Client: The target is Receptor-like protein 16 from Brassicaceae, possibly a single domain: MKSINNLDISHNSFGGKLPRSFVEGCYSLSILKLSHNKLSGEVFPESTNFTRVSQLSMDNNQFTGTIGQGLRRLRSLYMLDVSYNNLTGVIPSWLGINQFLGALQLSNNMLEGEIPTSLFNIFSLRLLDLSANRLSGGLPRELSFRTPVVLYLQDNNLSGPIPDTLLSVDLYTVIVLSH

The starting design is a 75-residue minibinder: MSKKKKVIKKPPEEFEPKNEEAKVLLEAYKDMGEDLKEKYPDITDEEIKEHKKDFFSIILRKSLGEDYDYEDEEN

In silico complex, binder last:
């Protein structure tokens, strides 16, 4: 019995926007890989219905606009990659509500504003890559990671002091800040 | 500029991480099966294998470069 509804169309030249019927109708997918195409338009419109998706790769495309509210519906999400796109706007603070998120990659976009403190409190997080954006402001003074985590924060407009919790001998966290 | 994919088929247990980030991620990879079972009680071993395979591809890109990918040897 096949236990995974897996769709991988990565490394092609598919263009245009994801069809509305696809984002609304493919609710049984568990793994969806769209990496390395020429897909465009917004990500996660309100009608998005990928409620069973645990791994979503949309990296290396031409997606634009802000991160849409439909992402709230992906309650099973463990791995998300939307890196290497043309996304703008802020990182939504409600992303940190998903305490089961293990890997979040938003690098190489045009995201701006401050990093929501909720992202640093995700219980299951192992990888957070926010590098190469236009993020600003400082890091929160307290980080609540429960396990070793890798943070890629380089190539942004971050400022302010480095929090003691990032430098604590009791944390096994690797932070990449260079560039 | 042409980007050429470099596919690694070496088993993850033989991989030598080139930087500290990759070392930490490799430890996360080793624990990933237990993490997934805790989060998804009905998850199958096949699903776990797929998540771990894709996470290992991330480790390869962070350690060796963005042109690297992973395919298991069963092909």
């Amino acid at each position: 019995m096949k236990s995974i509804n897996n769709l991988d169309i990565s490394h092609n030249s598919f263009g245009g926007k994801l069809p509305r019927s696809f984002v609304e109708g493919c609710y049984s997918l568990s793994i969806l890989k769209l990496s390395h195409n020429k897909l465009s338009g917004e990500v996660f419109p309100e009608s998005t219905n990928f409620t069973r998706v645990s791994q979503l790769s949309m990296d290396n495309n031409q997606f634009t606009g802000t991160i849409g509210q439909g992402l709230r519906r992906l309650r099973s999400l463990y791995m998300l990659d939307v890196s290497y796109n043309n996304l703008t706007g802020v990182i939504p603070s409600w992303l940190g509500i998903n305490q089961f998120l293990g890997a979040l990659q938003l690098s190489n976009n045009m995201l701006e504003g401050e990093i929501p403190t909720s992202l640093f409190n995700i219980f299951s997080l192992r990888l957070l890559d926010l590098s190469a954006n236009r993020l600003s402001g400082g890091l929160p003074r307290e980080l609540s990671f429960r396990t070793p985590v890798v943070l890629y924060l380089q190539d942004n407009n971050l400022s302010g002091p480095i929090p003691d919790t990032l430098l604590s001998v009791d944390l096994y966290t690797v932070i990449v800040l260079s560039h | 500029m042409s980007k050429k994919k470099k596919v690694i088929k070496k088993p993850p247990e033989e991989f030598e991480p080139k930087n500290e980030e990759a070392k930490v991620l490799l430890e996360a990879y080793k624990d990933m099966g237990e993490d997934l079972k805790e989060k998804y009680p009905d998850i199958t071993d096949e699903e776990i294998k797929e998540h771990k395979k894709d996470f290992f591809s991330i480790i390869l890109r962070k350690s060796l470069g963005e042109d690297y990918d992973y395919e298991d040897e069963e092909n």

How does it sit?

Consultant: Binder helix 1 runs from the target's hydrophobic patch around V150, past R126, to Y78. Helix 2 crosses target K33, Q55, M79 and D129. Every structure and binding change here is computed, with no measurement to confirm it. Each design is compared with the parent, the best one so far.

Client: Binder H51 touches target I31 and hydrogen-bonds to S54. Say we engineer in H51F. Gain, loss, or no real change?

Consultant: A large predicted loss, with no reliable pose. Phenylalanine cannot make that hydrogen bond, which may matter in this parent.

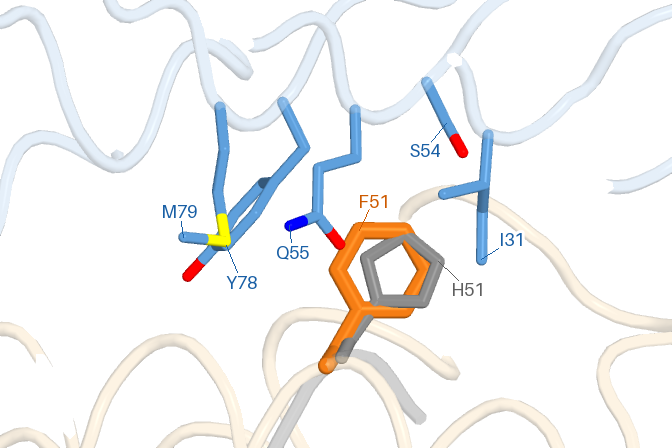
H51F near target I31, S54 and Y78, with the old side chain gray, the new orange and target residues blue. Only one of the repeated predictions is pictured each time, with dashes for its possible hydrogen bonds; only those that persist from model to model count as bonds in the text.

Client: Binder E20 grazes target V174. With E20W, would binding get stronger?

Consultant: No, it is predicted to weaken. Tryptophan still only skims V174, so its bulk seems to buy little. The contacts don't explain the drop.

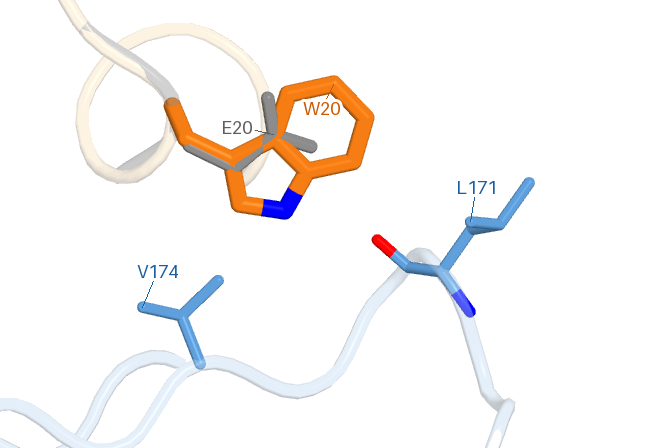
E20W near target L171 and V174.

Client: Binder E47 brushes target S30, and H51 bonds to target S54. E47D with H51L: good idea or bad?

Consultant: Bad idea; modelled binding drops. The binder sits differently, with D47 against target V150 and L51 against target Y78 and R126. Neither swap can be singled out.

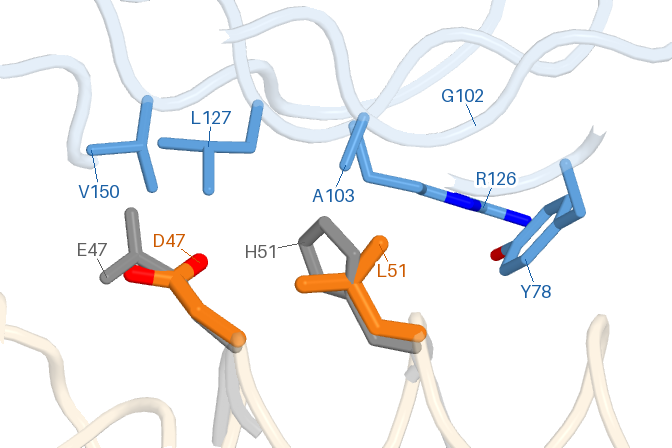
H51L and E47D near target Y78, R126 and V150, with the old binder overlaid on the new pose.

Client: Binder M32 touches target Y78, while K62 salt-bridges target D129 and meets Y152. M32R with K62V: stronger or weaker?

Consultant: Neither; about equal in the prediction. In a different pose, binder R32 hydrogen-bonds to target S124 near the like-charged R126, and V62 meets target L127. The new contacts may offset the lost bridge.

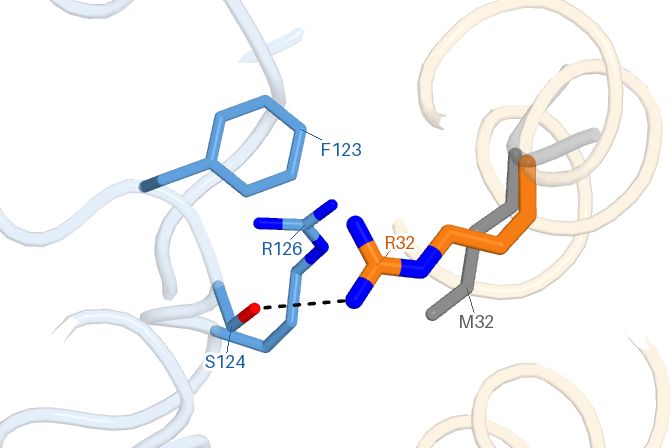
M32R near target S124 and R126, with the old binder overlaid on the new pose.

Client: Binder E21 lies on target V150, Y152, V174 and V176; binder D54 and K62 pair with target K33 and D129. Say we introduce E21Y, D54Q and K62L. Gain, loss, or no change?

Consultant: A large computed loss, without a dependable pose. Removing the charges behind those salt bridges is a plausible cause, though the tyrosine could contribute.

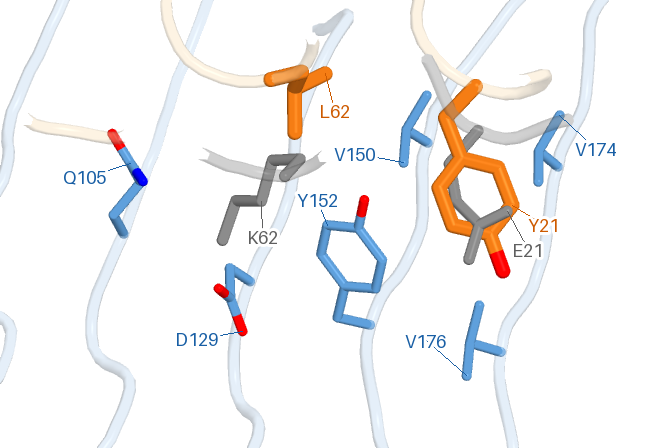
E21Y and K62L near target D129, V150 and Y152.

Client: Binder E47 only skims target S30. Would E47M alone strengthen binding?

Consultant: No, it is expected to weaken sharply, and no convincing pose emerges. So faint an original contact doesn't explain that.

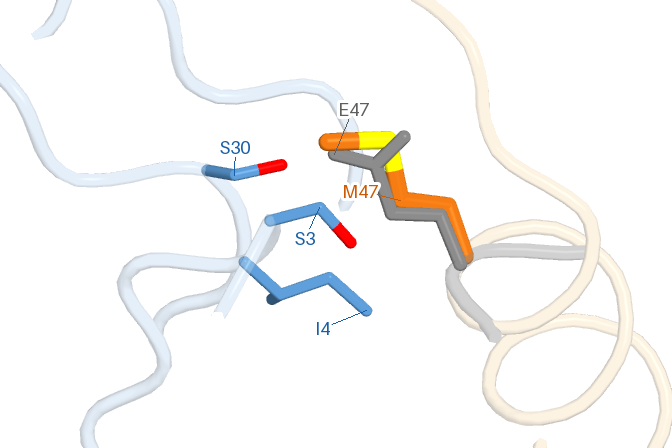
E47M near target S3, I4 and S30, overlaid on the parent's pose.

Client: Binder E21 covers the target's V150 patch, F55 meets target M79, and I58 meets target Q105. E21Y, F55Q and I58M: good idea or bad?

Consultant: Bad idea; predicted binding falls steeply and the placement is uncertain. Lost hydrophobic packing or crowding by tyrosine could be responsible.

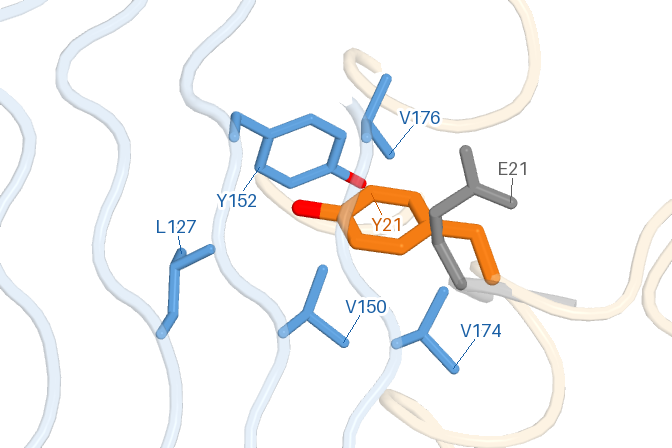
E21Y near target V150, Y152 and V174, overlaid on the parent's pose.

Client: Binder D54 salt-bridges target K33 and hydrogen-bonds to Q55. Pick the word for D54E: stronger or weaker?

Consultant: Stronger, by prediction, so this becomes the parent. Binder E54 gives up those bonds here and rests against target Q55 and M79, while binder K53 no longer sits near target K33. Longer reach and less repulsion probably help.

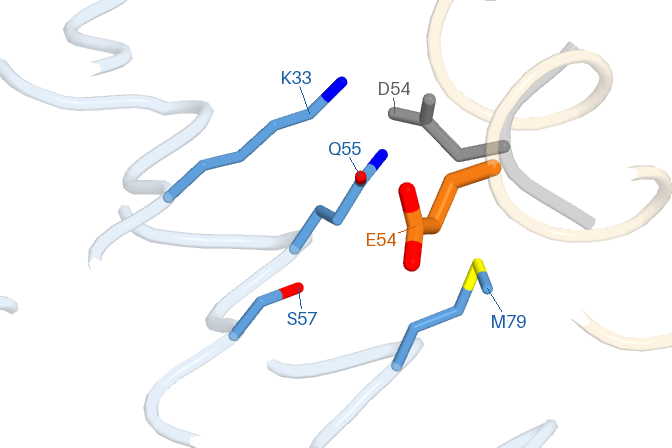
D54E near target K33, Q55 and M79.

Client: Binder H51 now touches target I31 and Q55, still bonding to S54. Say we put H51F into this parent. Gain, loss, or no change?

Consultant: No real change is predicted, so histidine stays. The ring lies against target S54, Q55 and Y78, while binder E50 loses its bridge to target K33. Binder E54 apparently makes a previously damaging swap tolerable.

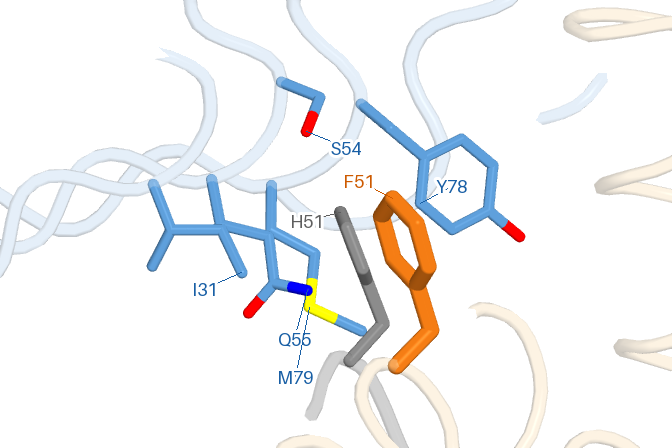
H51F near target S54, Q55 and Y78.

Client: Binder E21 sits on the target's V150 patch, and E66 on target Y84. With E21K and E66P, would binding get stronger?

Consultant: No, it is predicted to be far weaker, with no trustworthy pose. Either the charge reversal or proline's constraint on the loop might be responsible.

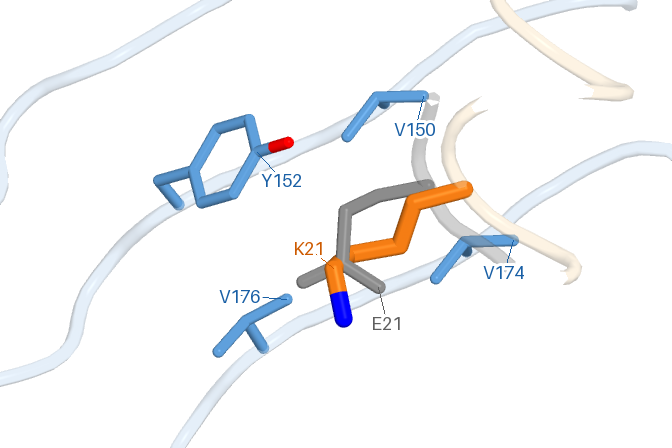
E21K near target V150, Y152, V174 and V176.

Client: Binder V24 touches target P148, V150, Y172 and V174. Binder Y40 touches target S54, S76 and Y78, bonding to the S76 backbone. V24W with Y40L: good idea or bad?

Consultant: Neither, really; modelled binding holds steady. Tryptophan trades target V150 for L171, while leucine keeps only its packing against S76. A gain may mask a loss, or both may be neutral.

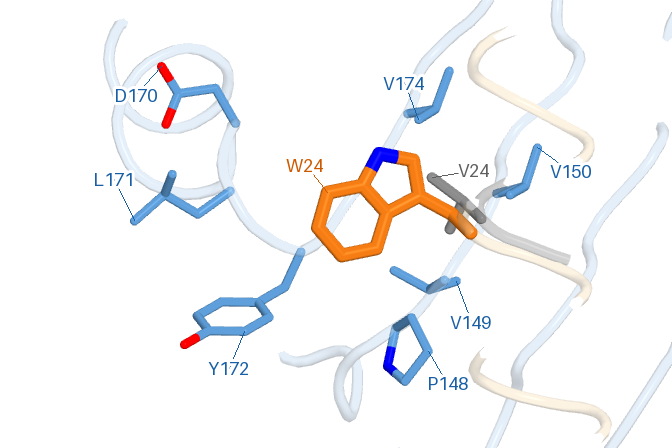
V24W near target P148, L171, Y172 and V174.

Client: Binder E21 and V24 share target V150, and E66 meets target Y84. E21K, V24K and E66P: stronger or weaker?

Consultant: Much weaker in the prediction, with no settled pose. The other two swaps already fare badly together, so this says little about V24K.

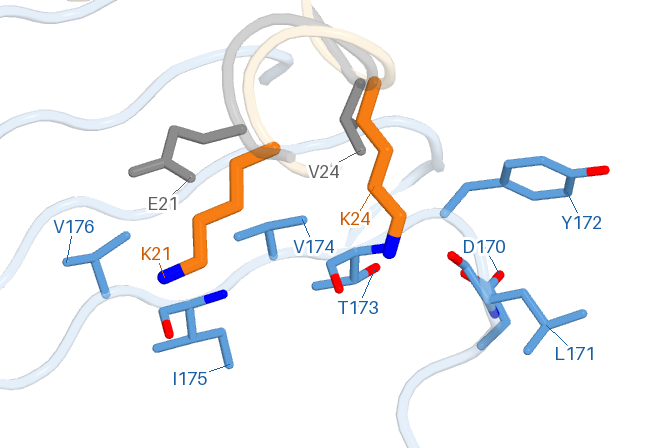
V24K and E21K near target Y172, V174 and V176, overlaid on the parent's pose.

Client: Binder D35 salt-bridges target R126 and R146, and Y40 bonds to target S76. Say we make D35Q and Y40H. Gain, loss, or no change?

Consultant: A large predicted loss. Glutamine touches target R126 without either bridge, histidine moves to target F100, and binder L25 and I58 lose packing. Removing the acid beside those arginines probably hurts, though its effect isn't isolated.

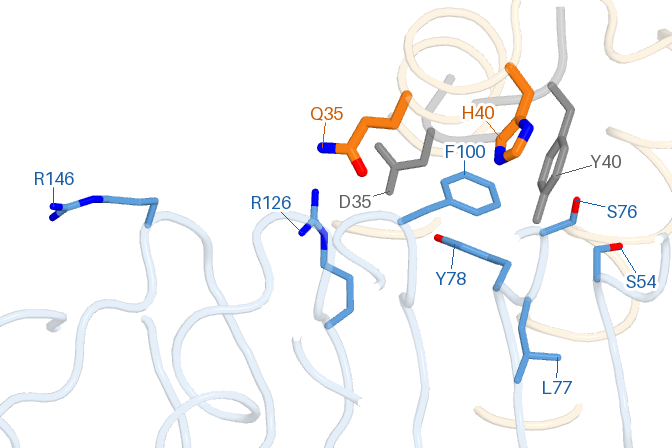
Y40H and D35Q near target S76, F100, R126 and R146.

Client: Binder E16 has no lasting contact, and D31 grazes target R126 and P148. Would E16K with D31E strengthen binding?

Consultant: Yes, it is expected to, and both swaps join the parent. Binder E31 settles against target R126, A28 gains target P148, and K16 stays free. The longer acid may reach the arginine better, but E16K could contribute.

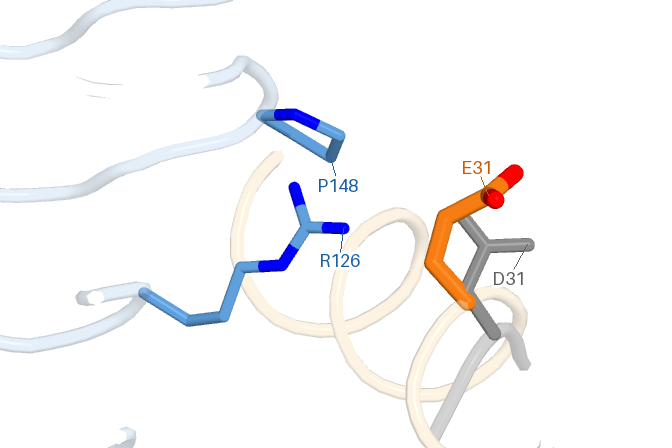
D31E near target R126 and P148.

Client: Binder H51 bonds to target S54, while D67 has no stable partner. H51F with D67E: good idea or bad?

Consultant: Neither; computed binding stays level. Phenylalanine meets target S54, Q55 and Y78, and binder E67 remains unengaged. Binder E31, Y40 and E54 each shed packing, perhaps cancelling any benefit.

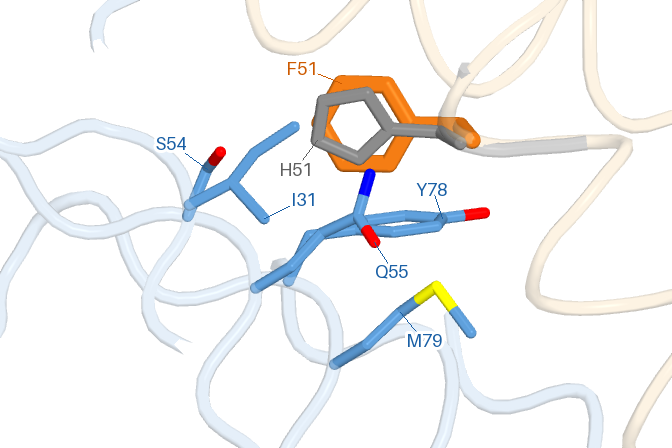
H51F near target I31, S54, Q55 and Y78.

Client: Binder K5 leans on target H11. K5R: stronger or weaker?

Consultant: Neither; the prediction is about equal. Arginine keeps the same charge and contact, which probably explains it.

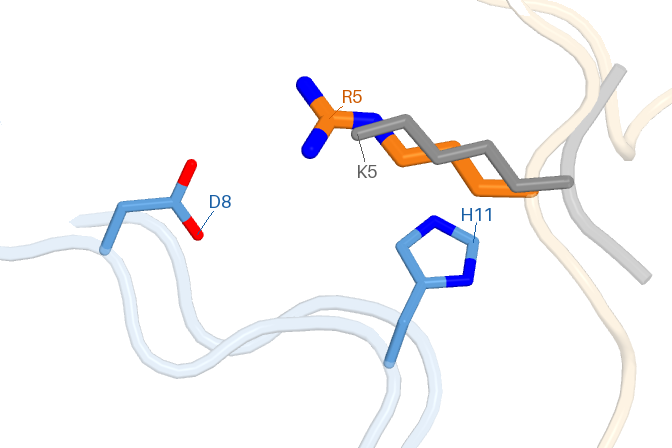
K5R near target D8 and H11.

Client: Binder E27 and A28 touch target P148, and A28 also meets target R126. Say we engineer in E27Q and A28L. Gain, loss, or no change?

Consultant: A predicted loss. Both new residues touch target R126, and leucine reaches Y78 and G102. The pose shifts, taking binder E21 and L25 off target V150, and V24 off target V174. Leucine may be too bulky for the original fit.

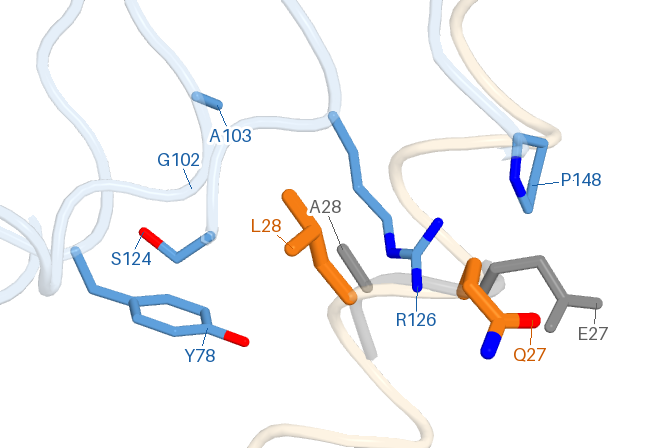
A28L and E27Q near target Y78, R126 and P148, with the old binder overlaid on the new pose.

Client: Binder F15 makes no steady contact. Binder M32 and Y40 touch target Y78, with Y40 also bonding to target S76. Would F15Y, M32I and Y40F strengthen binding?

Consultant: Yes, predicted binding improves, and all three carry forward. Binder I32 keeps target Y78, F40 rests on target S54 and S76 without the hydrogen bond, and Y15 stays free. Binder F55 gains target R126, and E66 bonds to target H36, though near the like-charged D59. The helices may seat better, but no single swap earns the credit.

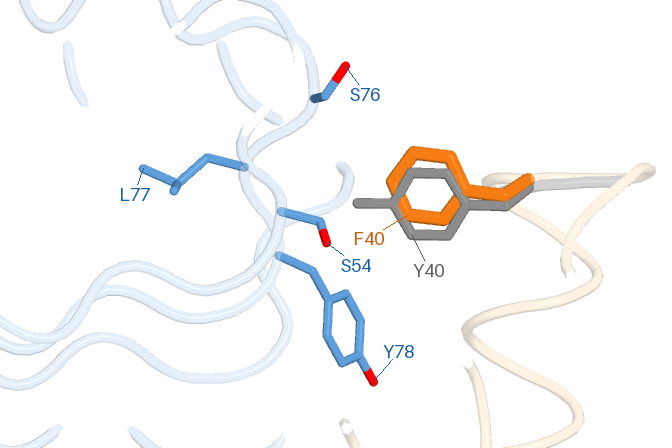
Y40F near target S54, S76 and Y78.

Client: Which design is best overall?

Consultant: The one carrying F15Y, E16K, D31E, M32I, Y40F and D54E. It is predicted to bind far better than the start, with a confidently modelled interface: MSKKKKVIKKPPEEYKPKNEEAKVLLEAYKEIGEDLKEKFPDITDEEIKEHKKEFFSIILRKSLGEDYDYEDEEN

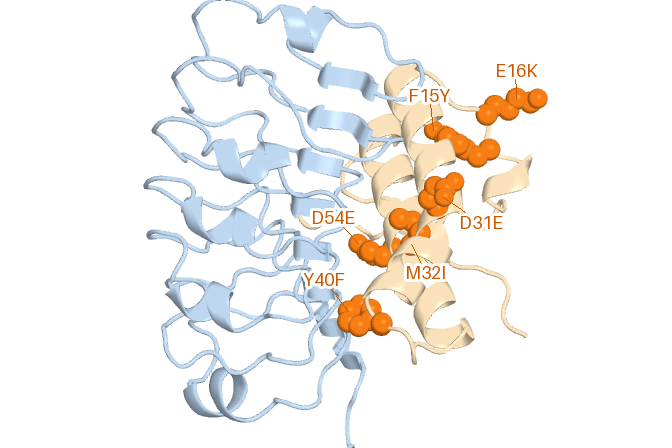
The final complex, with the target pale blue, the binder pale orange and changed side chains as orange spheres.

Client: What does this target want from a binder?

Consultant: The predictions favor hydrophobic packing alongside complementary charges. Binder V24 and L25 cover the target's V150 patch beside binder E21; binder I32 and L36 meet target Y78; and binder F55 and I58 meet target M79 and Q105. Binder position 40 accepts an aromatic ring without a hydroxyl.

They also favor acids at binder 31, 35 and 38, facing target R126 and R146, and the best design keeps K62 opposite target D129. The clearest single gain is glutamate at binder 54, which reaches target M79 and, in the final design, salt-bridges K33.

The predictions argue against enlarging binder A28, neutralizing D35, or putting tyrosine or lysine at 21, though those warnings come from combined swaps. Phenylalanine at binder 51 is at best neutral, and tryptophan at 20 or methionine at 47 lowers predicted binding even though those positions hardly reach the target.